Client: How does a small protein grip a surface that mixes exposed backbone, greasy side chains and scattered charges? That is the problem at this site on beta-hydroxyacyl-ACP dehydratase from Planctomycetales.

The target is: MPLPQLDRILSIEPGKSVRGAKSLSLAEDYLQDHFPRFPVMPGVLMLESLFQAGAWLLRVSDDFAKPLIELREAKGIKYQGFVAPGDRLEVELSIAKQEGDRFVLKGSGSIDGRTAVTGRLVLERVELATAREASGPYESYVREELRRQWRLLAPPPVA

The starting 83-residue minibinder is: DYDFDLSLFDGDDDYYSYVYSFDKGDYPFLLAFDILKDGEDYSLQVFIRKNNGWYKLGAAESIDEDELLRIMKSRYDYFDKLR

Consultant: It has to cover nonpolar surface while giving polar groups a substitute for the water they lose. Every binding verdict here, like every structure, is computed rather than measured. We compare each mutant with the template, the best design so far.

Client: If we make D26N, do we lose affinity?

Consultant: No, predicted affinity is kept, and the template stands. This binder loop position makes no lasting contact as Asp or Asn, which may be why its charge matters little.

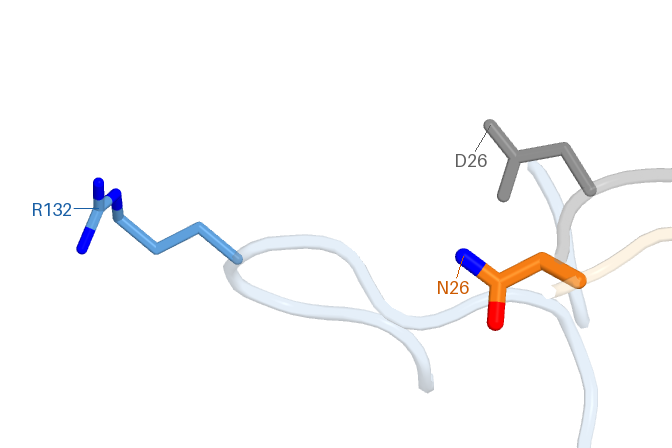
D26N with target Arg132, showing the old side chain in gray, the new in orange and the target's residues in blue. In every panel, a dashed line is a polar contact in that particular model; some don't hold up in repeat predictions, and the text doesn't count them.

Client: Is the D34A mutant going to bind the target worse?

Consultant: Yes, it is predicted to bind worse, so Asp34 stays. From the binder's second strand, it hydrogen-bonds to the backbone of target Gly43 and Val44, in a helix. Alanine only grazes target Phe35 and probably leaves that backbone without a polar partner.

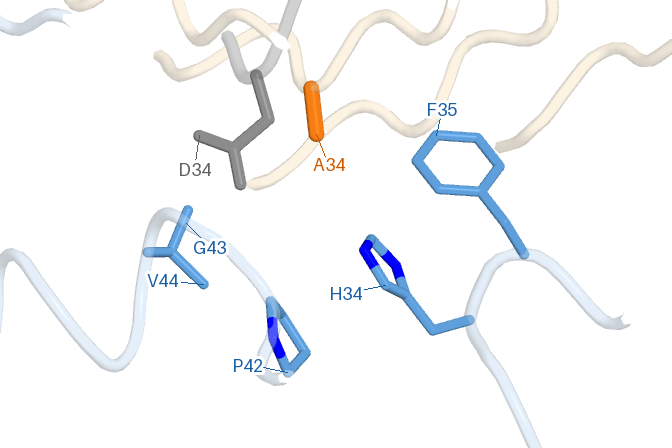
D34A with target Phe35, Gly43 and Val44.

Client: Is binding enhanced by Q45E?

Consultant: Yes, predicted binding is enhanced, and this becomes the template. Gln45, on the binder's third strand, rests against target His34 and Phe35. Glutamate does too, adding hydrogen bonds to that histidine and the phenylalanine's backbone. Either those bonds or the new charge could be responsible.

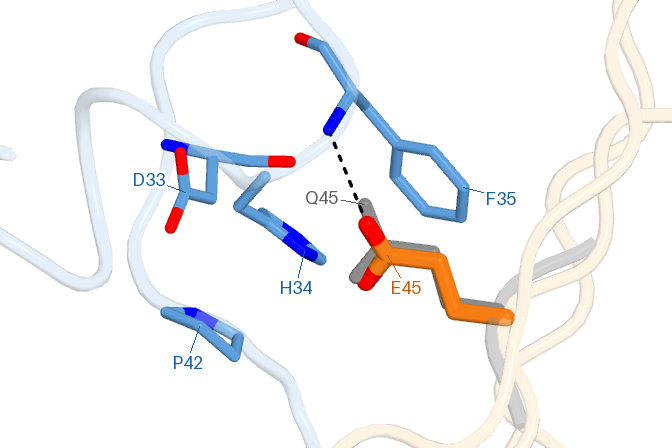
Q45E with target His34 and Phe35.

Client: Describe the change in predicted affinity resulting from P28F.

Consultant: Predicted affinity falls sharply, and the template is unchanged. Pro28, on the binder's second strand, has no stable contact, whereas phenylalanine reaches target Glu70 and Arg72. Meanwhile, binder Asp3, Tyr18 and Tyr20 lose packing around target Lys75 and Gly76, so accommodating the ring may disturb the fit elsewhere.

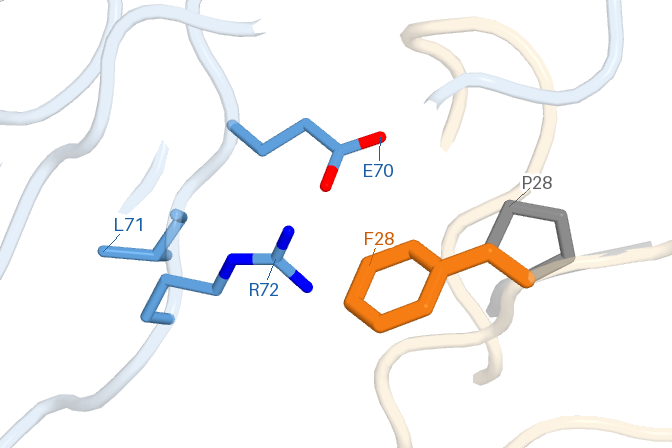
P28F with target Glu70, Leu71 and Arg72.

Client: Choose one label for S21G: beneficial, detrimental, or neutral.

Consultant: Neutral in the prediction, so it isn't adopted. Ser21, on the binder's first strand, leans on target Arg72, while glycine makes a backbone hydrogen bond to it. One interaction seems to pay for the other.

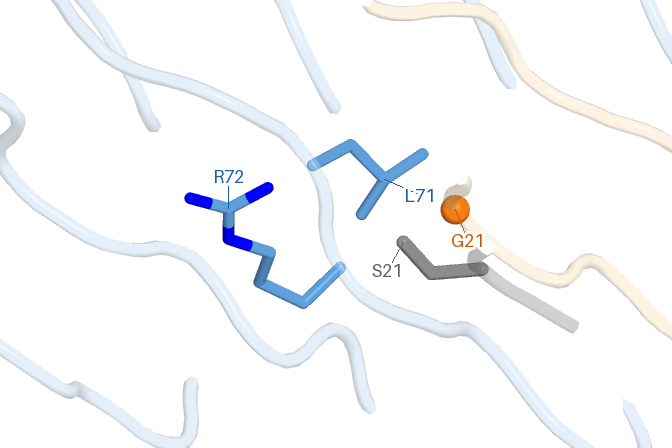
S21G with target Leu71 and Arg72.

Client: If we make Y16V/D26N/S43D, do we lose affinity?

Consultant: No, computed affinity is kept, and so is the template. On the binder's first strand, Tyr16 spans target Gly76, Ile77 and Lys78, but valine reaches only the lysine. Binder Asn26 gives up the salt bridge that Asp26 makes to target Arg132 in this template, and third-strand position 43 touches target Phe35 either way. A new salt bridge from binder Asp10 to target Lys78 may offset the losses.

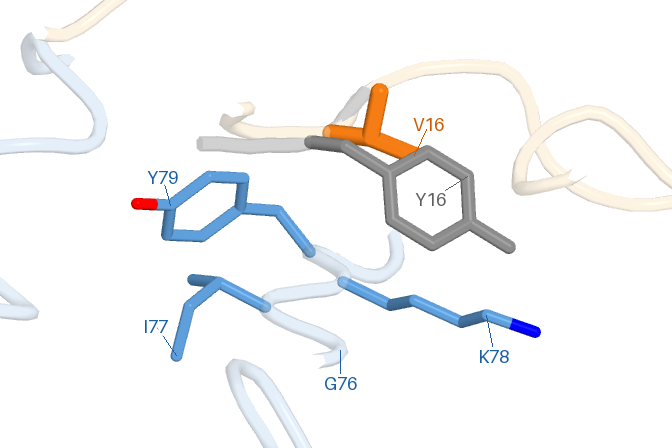
Y16V with target Gly76, Ile77 and Lys78.

Client: Is the E45D mutant going to bind worse?

Consultant: No, it is expected to bind about equally, and we retain Glu45. The shorter aspartate loses hold of target His34 and Phe35, so those hydrogen bonds look dispensable. The negative charge that both acids share may better explain the gain over glutamine, though new packing elsewhere could also compensate.

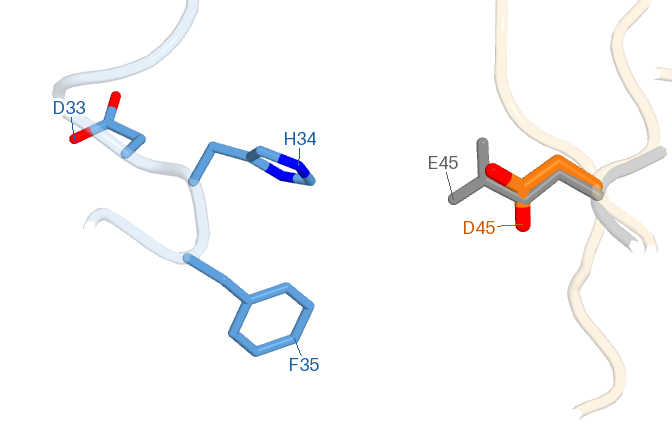
E45D with target Asp33, His34 and Phe35.

Client: Does A32L enhance binding?

Consultant: No, modelled binding is essentially unaltered, and the edit is left out. Ala32, on the binder's second strand, only brushes target Val44, while leucine nestles against it. That nonpolar gain may be cancelled by binder Asp3 losing its salt bridge to target Lys75.

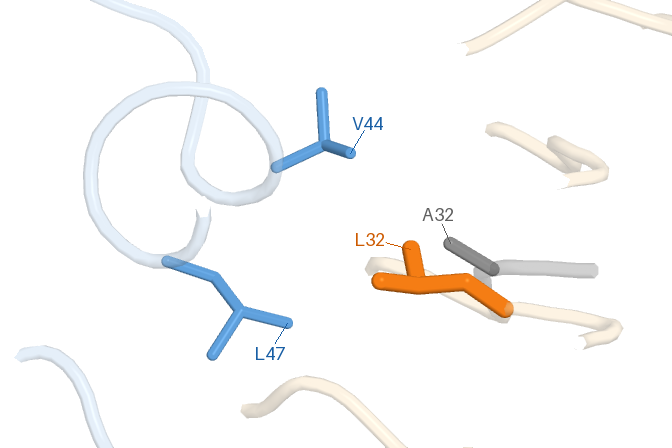
A32L with target Val44 and Leu47.

Client: What happens to predicted affinity with Y20E/F47I/E61D?

Consultant: It falls steeply, so none is carried forward. On the binder's first strand, Tyr20 lies against target Lys75, whereas glutamate just skims target Arg72 and Glu73. On the third, Ile47 still meets target Val44, but without phenylalanine's flat ring. On the fourth, Asp61 trades faint contact with target Phe35 and Pro36 for a salt bridge to target Arg37. Binder Asp34 also loses its bond to the target Val44 backbone. That loss or the missing rings could matter, but no edit is isolated.

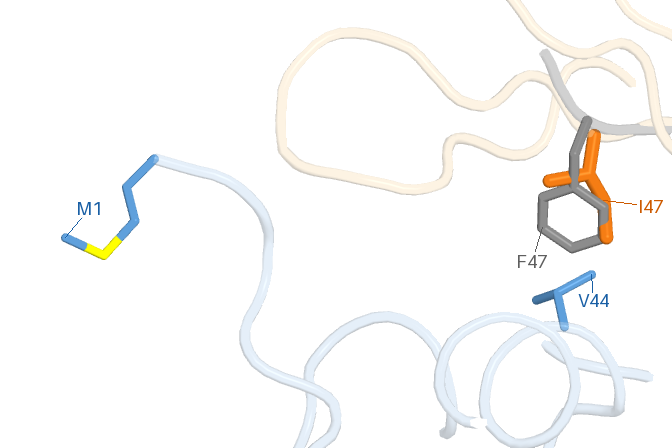
F47I with target Met1 and Val44.

Client: Would you call D1G/Y16V/S21P beneficial, detrimental, or neutral?

Consultant: Beneficial, by prediction, and all three enter the template. At the binder's tip, Gly1 drops a faint contact with target Lys75. Binder Val16 again keeps only target Lys78, and Pro21 swaps serine's packing against target Arg72 for a light touch there and at Glu73. The binder's opening loop changes partners: Asp3 leaves target Lys75, while the Leu8 backbone and Asp10 side chain engage target Lys78. That may help, but Y16V and the Asp10 bridge also appear in a neutral mutant, so neither explains the gain alone.

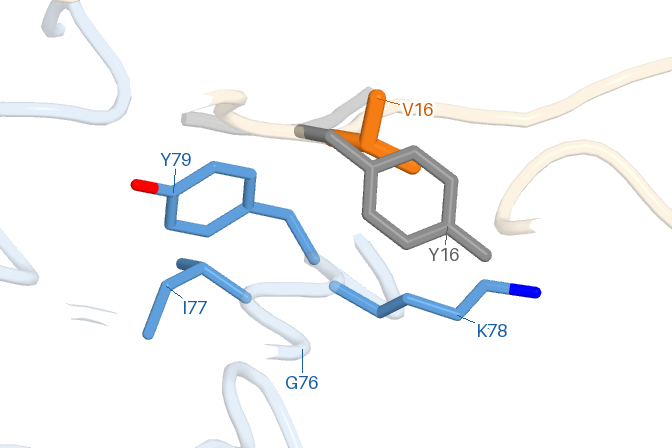
Y16V with target Gly76, Ile77, Lys78 and Tyr79.

Client: If we make L30D/K56V/S62R, do we lose affinity?

Consultant: Yes, predicted affinity falls a long way, and the template stands. The mutant cannot be placed reliably on the target, so its contacts are unknown. In the template, second-strand Leu30 sits against target Leu71, while fourth-strand Lys56 and Ser62 have no regular partner. A charge at that greasy contact is a plausible culprit, although the other edits may contribute.

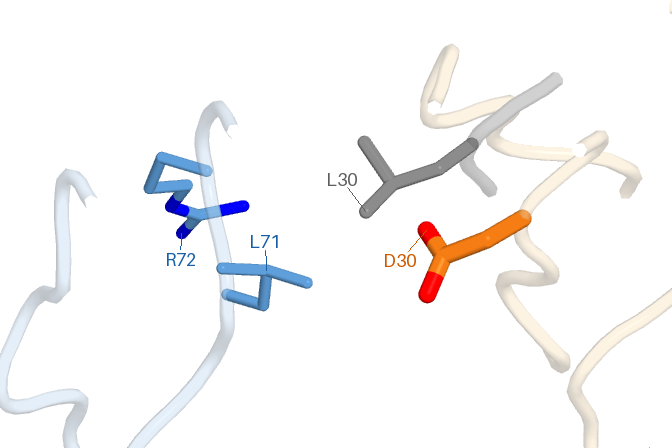
L30D with target Leu71 and Arg72.

Client: Is the F47L/R49H/S62N mutant going to bind worse?

Consultant: Yes, far worse in the prediction, so it is set aside. Arg49, on the binder's third strand, forms a salt bridge with target Glu48 and lies against target Phe51. The shorter, mostly uncharged histidine manages only a hydrogen bond to that glutamate. Binder Leu47 still meets target Val44, and Asn62 gains a hydrogen bond to target Arg37. Losing arginine's reach and charge may be costly, but we can't separate that from the other changes.

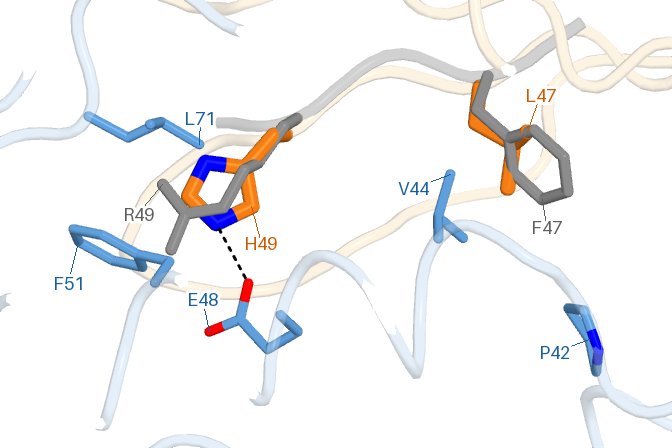
R49H and F47L with target Val44, Glu48 and Phe51.

Client: Is binding enhanced by F47W?

Consultant: No, computed binding is essentially unaltered, so the template keeps Phe47. Tryptophan preserves the contact with target Val44 and extends to target Pro42. There seems to be room for a larger ring, without a clear reward.

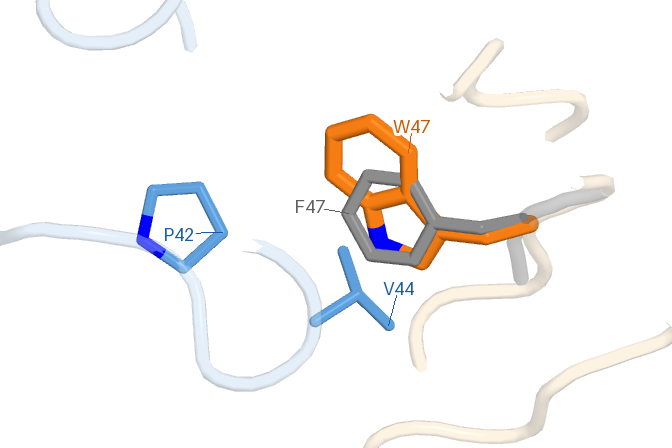
F47W with target Pro42 and Val44.

Client: Describe how predicted affinity responds to Y15T/V16S/V19Y.

Consultant: It drops heavily, and we keep the template. There, binder Tyr15 pairs its backbone with target Tyr79, hydrogen-bonds to the target Gly43 backbone and rests on target Phe82. Binder Val16 and Val19 touch target Lys78 and Ala74, respectively. No trustworthy arrangement emerges for the mutant, so I can only infer that shrinking two side chains and enlarging another spoils the first strand's fit.

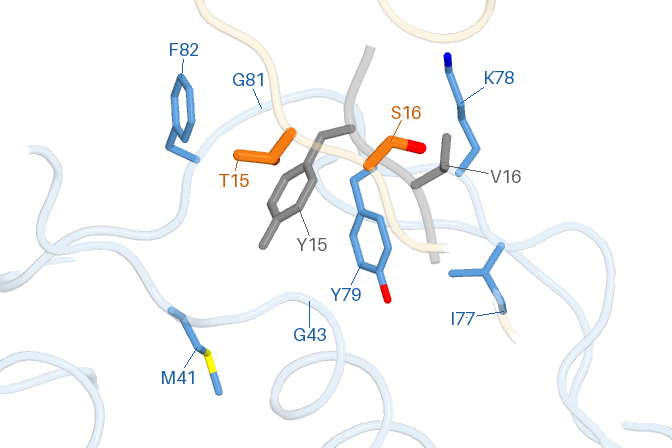
Y15T and V16S with target Gly43, Lys78, Tyr79 and Phe82.

Client: Which label fits S17M/D34Q/E61W: beneficial, detrimental, or neutral?

Consultant: Strongly detrimental to predicted binding, so the template stays. On the binder's first strand, Met17 adds packing against target Gly43 and Val44 but forfeits serine's hydrogen bond to target Tyr79. Binder Gln34 still bonds to target Gly43 but lets go of Val44, and binder Trp61 settles onto target Phe35 and Pro36, which glutamate hardly reaches. Extra bulk apparently fails to replace well-placed polar groups, though the blame can't be divided.

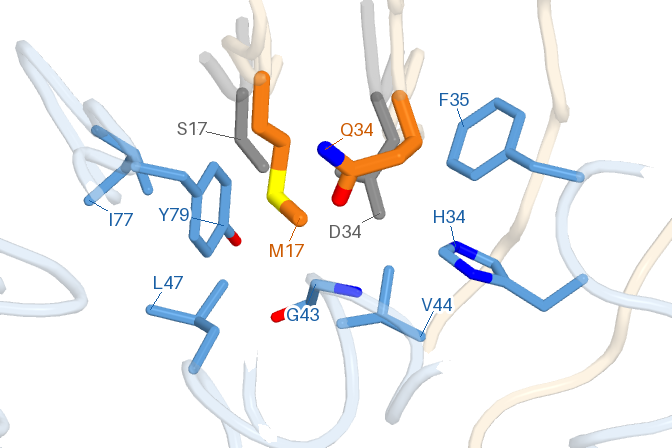
S17M and D34Q with target Gly43, Val44, Ile77 and Tyr79.

Client: If we make D3K/P28F/F47W, do we lose affinity?

Consultant: No, we gain predicted affinity, and this becomes the template. Binder Phe28 meets target Arg72 where proline has no partner, and Trp47 covers target Pro42 as well as Val44. Binder loop position 3 has no persistent contact before or after. Yet P28F alone is very harmful in an earlier template, and F47W alone is neutral. The contacts don't explain this reversal, which suggests that the edits depend on each other or on the intervening changes.

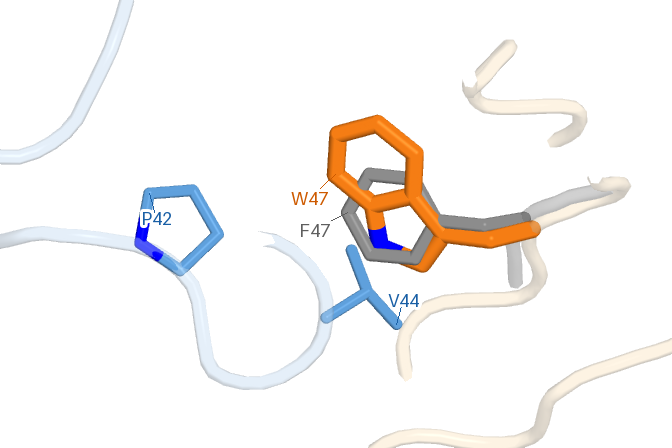
F47W with target Pro42 and Val44.

Client: Which design is best overall?

Consultant: That one, carrying D1G/D3K/Y16V/S21P/P28F/Q45E/F47W. It is predicted to bind far better than the start, and its interface is modelled with confidence.

Its sequence is: GYKFDLSLFDGDDDYVSYVYPFDKGDYFFLLAFDILKDGEDYSLEVWIRKNNGWYKLGAAESIDEDELLRIMKSRYDYFDKLR

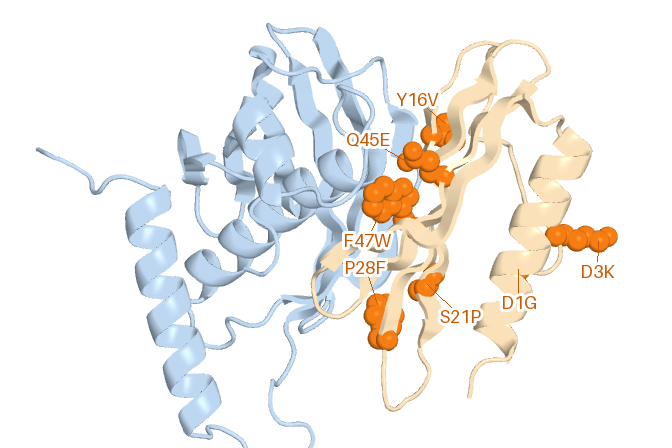
The whole final complex, with the target pale blue, the binder pale orange and side chains that differ from the start as orange spheres.

Client: So what does this target want from a binder?

Consultant: The predictions favor a strand that pairs with the backbone of target Ile77 and Tyr79, carrying aromatic Tyr15, small polar Ser17 and compact Val19. Nearby, the binder's acidic Asp10 and Asp14 meet target Lys78. They also favor binder Asp34 against the backbone of target Gly43 and Val44, and an acid at binder position 45, though that residue has no lasting contact in the final model. Those two preferences have support from single edits.

Around the target's helix, the favored design puts aromatic Trp47 and Trp54 over target Val44, and long, positive Arg49 beside target Glu48. Nonpolar binder Leu30 covers target Leu71.

The predictions argue against removing the binder's Asp34 carboxylate. Less certainly, because these edits come in groups, they discourage charging Leu30, shortening Arg49, making position 47 aliphatic, or greatly resizing Tyr15, Ser17 and Val19. An added contact is no guarantee of better predicted binding, and a ring at binder position 28 needs judging in the sequence that will carry it.